Fitting an antibody to actinorhodin polyketide synthase

A protein surface that mixes carboxylates with greasy side chains poses an awkward problem: a binder has to cover the hydrocarbon without stranding charges away from water. The target here, an acidic sequence from actinorhodin polyketide synthase, has that mixture.

Target sequence: MSANGVTALSIDDFTRILRESAGQDEGVDLSGDIADVSFTDLGYDSLALLEVAGRITRAYGVTLPDEDLDGAETPRAFVDLVNSSLSGS

Starting antibody Fv: VH: QVQLVQSGAEVKKPGASVKVSCKGSGYTSTKHPIHWVRQAPGQRLEWIGEILPKQGTTRYNQKFKGRVTLTVDISASTAYMELSSLRSEDTAVYYCARQGSYAAALRIWGQGTLVTVSS VL: DVVMTQSPLSLPVTPGEPASISCRSSQSLQLSPDINVLNWYLQKPGQSPQLLIYGASNRASGVPDRFSGSGSGTDFTLKISRVEAEDVGVYYCMQKPHYPRTFGQGTKVEIK

Predicted starting complex, target first:
């Protein structure tokens, strides 16, 4: 835990969360280094992305407008966006 | 600033086909689904289908089974909807709309294209 | 097809007064405990639809805070805390978890 209960989202933790979730979604391929592979290329549809994003943004207490999320095509881009919203990154 | 500009109104006879274009102006992302929705006079909005521009993957409302084809020309930033075997009940305003990545909502809409089918 | 039922279908309002629109779906729109994929659109006279609310309760960019959405599962509500003249038009709910995507009948809000 970082100080005051604020924890940055790490790419490794987010990647692990994605992989743990994928065991239930047969159409998603998360093998290899995925940080810079687009979510759509990984096999996520918009509802799956909404669920993952909702889980993460709720856990970290951020509210991200849809326009900001449009640019977060990859796991790395999403992590960067969440962290920039937490403490001014 | 993203805008969707559609082709102009069309008048068709029953049995003909129509192809409506939807061009992104400014910046048009190839990663966002493009949806097509129509509205017959005085009626509710009706979803026709969607296309993922990069993959070319389509999903259609089965009501239009076999009569609708959605395509995208990525280099021209233009989506197309072709509807064949037109009937009088196909008279409607046809909209294209771009979906947001995470919101699963139709964020940007074209101005609409009136297609009139009459004998 | 998932049937979306709006109530009322016509809603005359006095400027400055609140308005409330109900949307009920024939199947659950709940994707996960806190996520419901129900969107609200406004179609002003002579215009294309515009997004107001996504995910049942999130205002789209640029939408005034007098608009709010709530609900879960099959029952959803759009509220306008104080109706202004620019709010006239037809309001539609739309579901997305299910194919085909479907809209409600629309609720026509007009100034009385």

Every structure and binding effect below was computed, not measured. H: and L: mark the binder's heavy and light chains, and unprefixed residues belong to the target. Numbering runs sequentially along each chain.

1. The first variant, H:p.Tyr102Asp + L:p.Ser32Asp, altered CDR-H3 and CDR-L1 of a starting design with no reliable pose. The model expected binding to fall, so the start remained the running best. No dependable contacts emerged, though the acidic target may have repelled the added carboxylates.

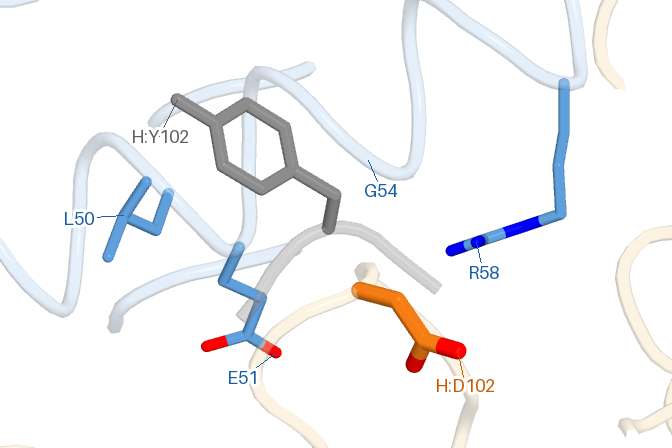
H:p.Tyr102Asp (old side chain gray, new orange) with target Leu50, Glu51 and Arg58 (blue), the old binder overlaid on the new pose. Throughout, dashed lines are the polar contacts of just the one model drawn; a bond that most other predictions lack is treated as absent in the text.

2. H:p.Ser101Ala + H:p.Tyr102Asp changed neighboring CDR-H3 residues whose contacts were likewise unknown. Introducing the pair gave looser predicted binding, and it was dropped. Placement stayed uncertain. H:Asp102 was common to both variants so far, but neither isolated it.

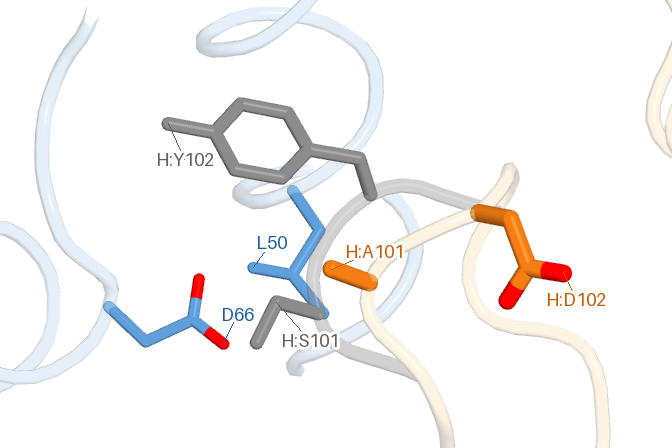
H:p.Ser101Ala + H:p.Tyr102Asp with Leu50 and Asp66, the old binder overlaid on the new pose.

3. H:p.Lys31Asp reversed the charge of a CDR-H1 residue with no assignable contacts. When it was modeled, the complex was stabilized, making this the running best. H:Asp31 rested against Thr40 and hydrogen-bonded to it. That local fit may have outweighed repulsion from nearby Asp41 and Glu73.

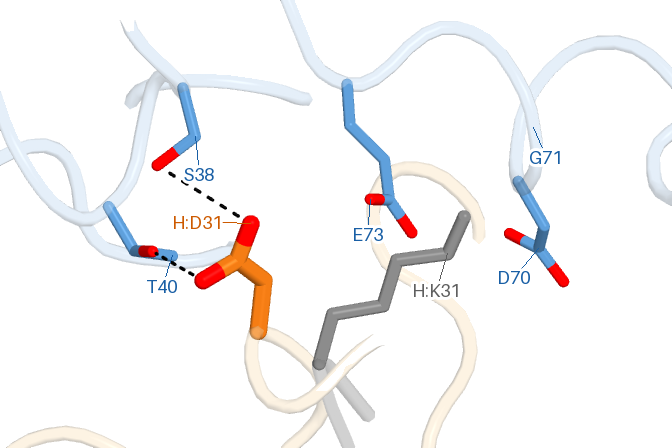
H:p.Lys31Asp with Ser38, Thr40 and Glu73.

4. H:p.Gln55Tyr replaced a CDR-H2 glutamine that only grazed Thr40 and Asp41. In the prediction, it roughly matched the running best and was not kept. The tyrosine hydrogen-bonded to Asp41, H:Lys54 to Ser38, and the L:Ser61 backbone to Asp66. Losing the bond from H:Asp31 to Thr40 perhaps offset these gains.

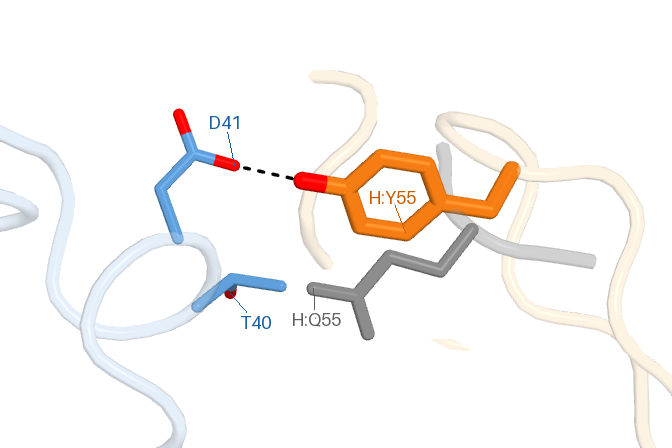
H:p.Gln55Tyr with Thr40 and Asp41.

5. H:p.Leu52Phe + L:p.Tyr54Phe enlarged a CDR-H2 residue without a consistent partner and removed the hydroxyl from a framework tyrosine lying against Asp66. Predicted affinity went down, and the pair was discarded. The pose became unreliable, and either the added bulk or the missing hydroxyl could have been responsible.

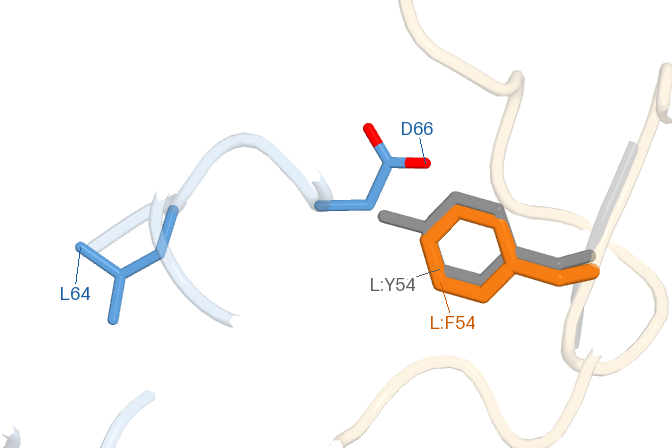
L:p.Tyr54Phe with Leu64 and Asp66.

6. H:p.Ala103Val enlarged a CDR-H3 alanine that brushed Asp70. The upshot was a variant expected to bind about the same, so alanine stayed. Valine leaned on Asp66, but hydrocarbon probably gained little beside a carboxylate.

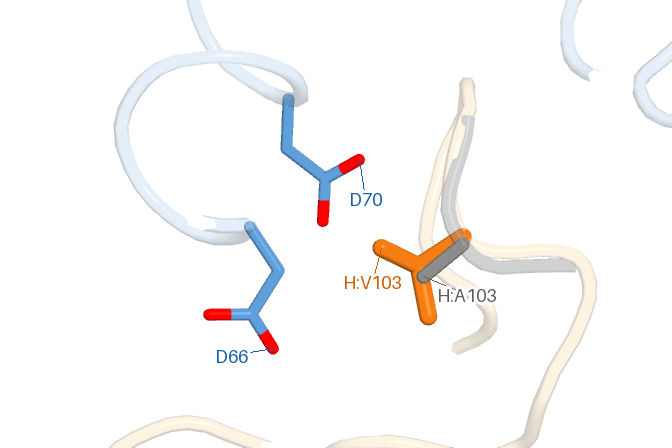
H:p.Ala103Val with Asp66 and Asp70.

7. H:p.Ala103Ser gave that same alanine near Asp70 a hydroxyl. The model expected binding to rise, and the change was carried forward. Serine only skimmed Leu50. L:Ser61 gained a backbone hydrogen bond to Asp66 but lost a bond to Glu67, while H:His32 lost one to Glu73. These contacts did not readily explain the gain.

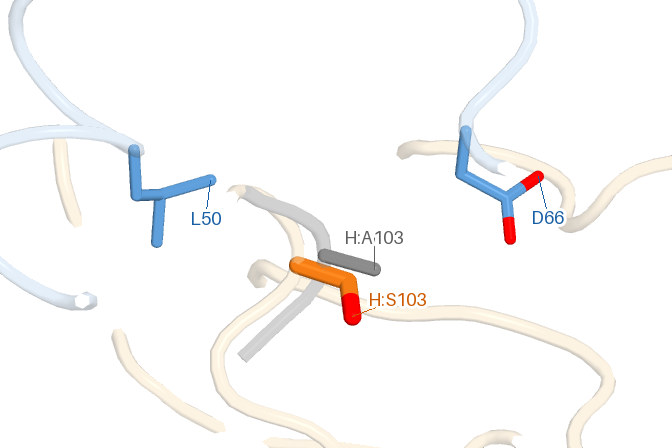
H:p.Ala103Ser with Leu50 and Asp66.

8. H:p.Tyr102Leu + L:p.Ser32Asn replaced a tyrosine nestled among Phe39, Leu49, Ala53, Leu69, Ala72 and Phe78, and a serine touching Glu51. The tyrosine also hydrogen-bonded to the Ala72 backbone. Introducing both changes loosened predicted binding, and neither was kept. The binder could no longer be placed reliably. Leucine may have underfilled the pocket, although the asparagine could also have contributed.

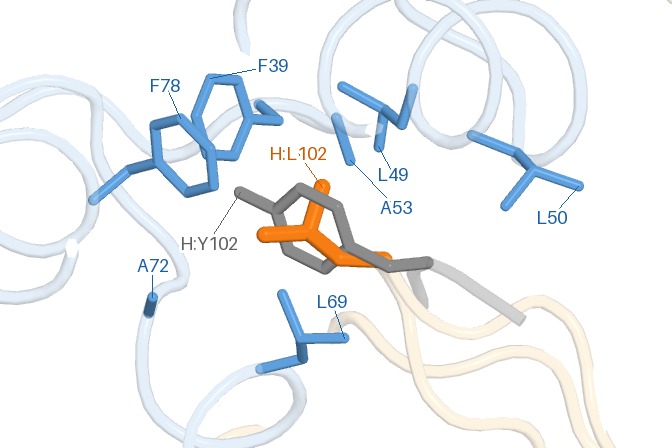
H:p.Tyr102Leu with Phe39, Leu49, Leu69 and Phe78.

9. H:p.Tyr102Trp + L:p.Lys96Thr put a larger ring in that pocket and shortened a CDR-L3 lysine that grazed Ser46. The modeled complex was about as stable as before, so the running best stood. Tryptophan reached Val52 and hydrogen-bonded to the Leu69 and Ala72 backbones, while threonine brushed Leu47. Any benefit may have been canceled elsewhere: H:Ser101 lost its backbone bond to Asp70, and L:Ser61 traded its bonds to Asp66 for one to Glu67.

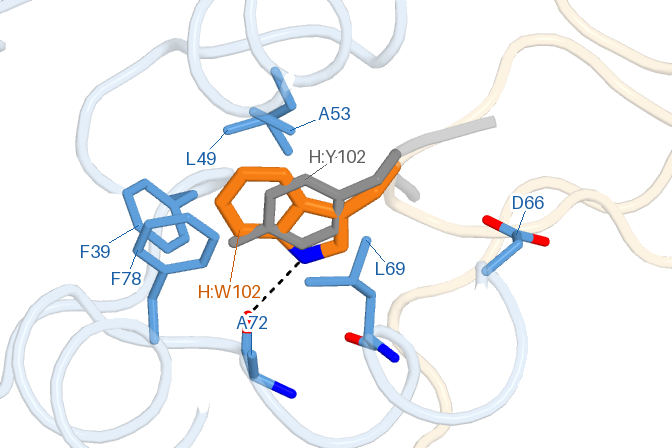
H:p.Tyr102Trp with Phe39, Leu49, Leu69, Ala72 and Phe78.

10. H:p.Asp31Leu + L:p.Ser61Ile made two polar residues hydrophobic. The aspartate had hydrogen-bonded to Thr40, and the CDR-L2 serine to Asp66 and the Glu67 backbone. The pair underperformed the running best in the prediction and was dropped. Leucine met Leu49 and Glu73, but isoleucine found no lasting partner. Salt bridges from H:Lys54 to Asp41 and H:Arg107 to Asp70 also vanished, as did the H:Ser101 backbone bond, suggesting a wider loss of polar pairing.

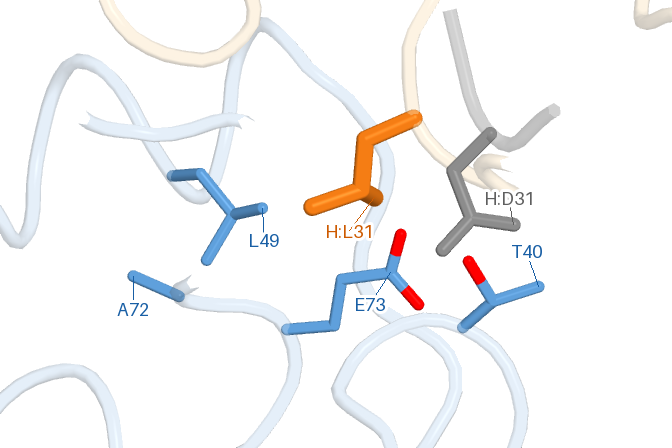
H:p.Asp31Leu with Thr40, Leu49 and Glu73, the old binder overlaid on the new pose.

11. L:p.Val37Leu added one carbon to a CDR-L1 valine seated against Leu47. Predicted affinity went down sharply, so valine stayed. No trustworthy pose remained, suggesting that this spot could not accommodate a longer, differently branched side chain.

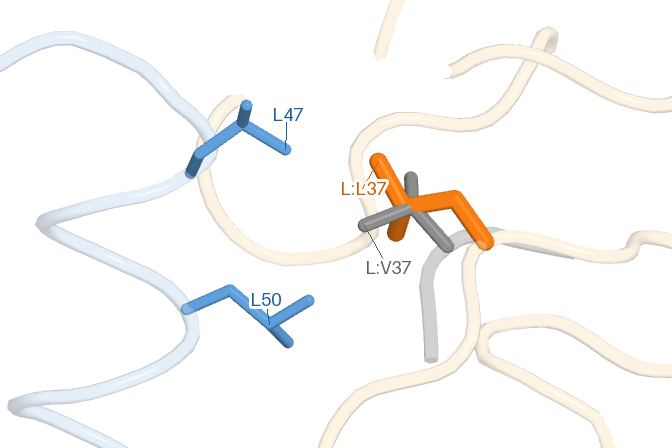
L:p.Val37Leu with Leu47 and Leu50.

12. H:p.Ser101Leu replaced a serine whose backbone hydrogen-bonded to Asp70. This variant was expected to bind far better, and it became the running best. Leucine preserved the backbone bond and settled against Leu49 and Glu73, probably burying surface that serine had left uncovered.

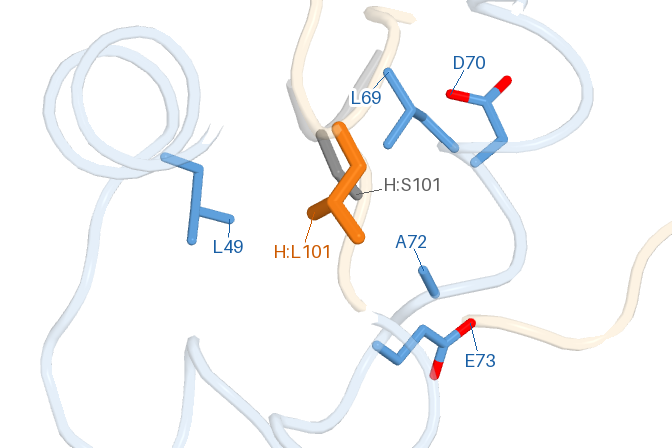
H:p.Ser101Leu with Leu49, Asp70 and Glu73.

13. L:p.Tyr54His swapped the framework ring lying against Asp66 for a smaller one. The model expected binding to hold about steady, and tyrosine was retained. Histidine kept that contact. New hydrogen bonds from H:Gln55 to Asp41 and H:Ser103 to Asp66 may have balanced the loss of L:Ser61's bonds to Asp66 and H:Ala104's contact with Ser46.

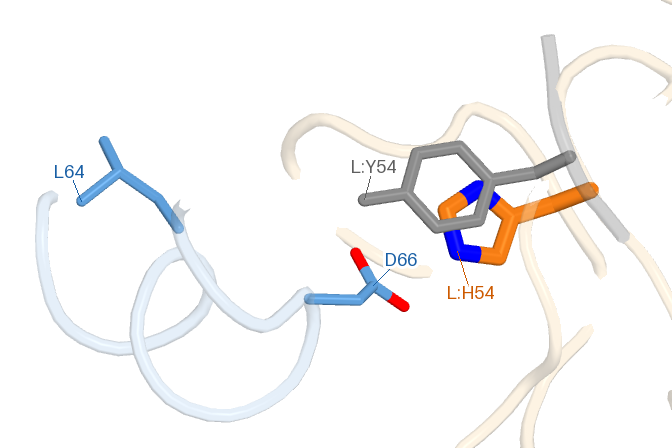
L:p.Tyr54His with Leu64 and Asp66.

14. H:p.Gln55Tyr + L:p.Lys96Thr replaced a glutamine now without a regular partner and a lysine that skimmed Ser46 and Leu47. Introducing them together tightened predicted binding, and both were carried forward. Tyrosine hydrogen-bonded to Asp41 and H:Lys54 to Ser38, while H:Asp31 lost its bond to Thr40 and threonine grazed Leu47. Each change had appeared in a neutral variant on an earlier background, so the gain may have depended on context, and neither could take sole credit.

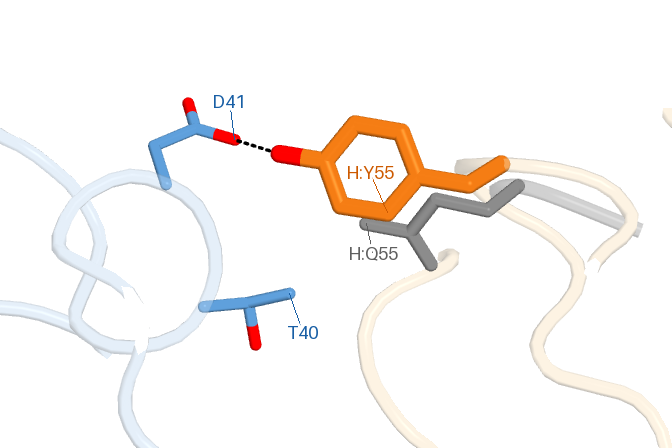
H:p.Gln55Tyr with Thr40 and Asp41.

15. H:p.Tyr102Met put a flexible side chain in place of the ring that touched Leu49, Ala53, Leu69, Ala72 and Phe78. When it was modeled, the complex was destabilized, so tyrosine stayed. Methionine contacted Phe39, Leu69, Ala72 and Phe78, but missed Leu49, Ala53 and the hydrogen bond to Ala72. Those losses probably mattered, perhaps along with L:Ser61's lost bond to the Glu67 backbone.

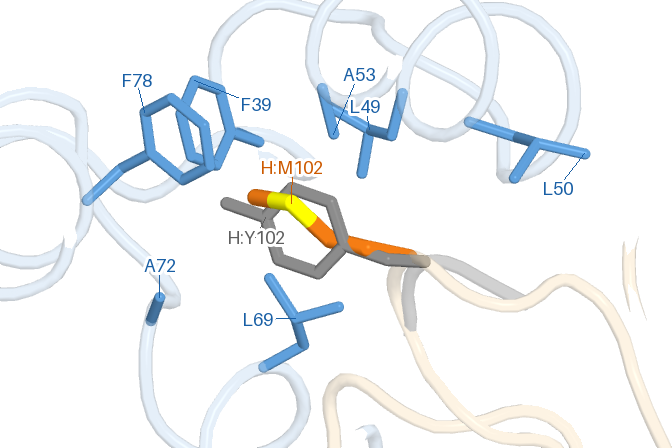
H:p.Tyr102Met with Phe39, Leu49, Ala53, Leu69, Ala72 and Phe78.

The best design overall was variant 14, carrying H:p.Lys31Asp + H:p.Gln55Tyr + H:p.Ser101Leu + H:p.Ala103Ser + L:p.Lys96Thr. It had a confidently modeled interface and was predicted to bind far better than the start.

Final sequence: VH: QVQLVQSGAEVKKPGASVKVSCKGSGYTSTDHPIHWVRQAPGQRLEWIGEILPKYGTTRYNQKFKGRVTLTVDISASTAYMELSSLRSEDTAVYYCARQGLYSAALRIWGQGTLVTVSS VL: DVVMTQSPLSLPVTPGEPASISCRSSQSLQLSPDINVLNWYLQKPGQSPQLLIYGASNRASGVPDRFSGSGSGTDFTLKISRVEAEDVGVYYCMQTPHYPRTFGQGTKVEIK

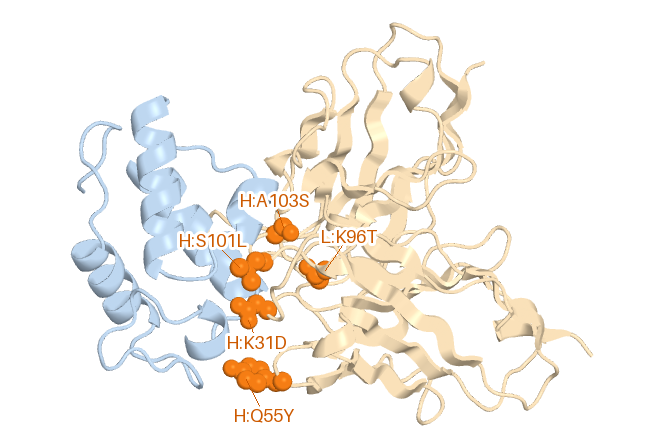
The final complex, with the target pale blue, the binder pale orange and side chains that differ from the start as orange spheres.

The predictions favored a hydrophobic center built on CDR-H3. That meant leucine at H:101 against Leu49, and at H:102 an aromatic hydrogen-bond donor (tyrosine, or possibly tryptophan) in the pocket around Leu69 and Phe78. Serine was preferred at H:103, while L:Leu31, L:Ile35 and L:Val37 together covered Leu47 and Leu50.

Around that center, they favored polar partners: H:Asp31 at Thr40, H:Lys54 and H:Tyr55 at Asp41, H:Arg107 at Asp66 and Asp70, L:Ser61 at Asp66 and Glu67, and L:Asp34 at Arg58. They argued against losing the ring at H:102, lengthening L:Val37 to leucine, or making H:31 and L:61 hydrophobic together.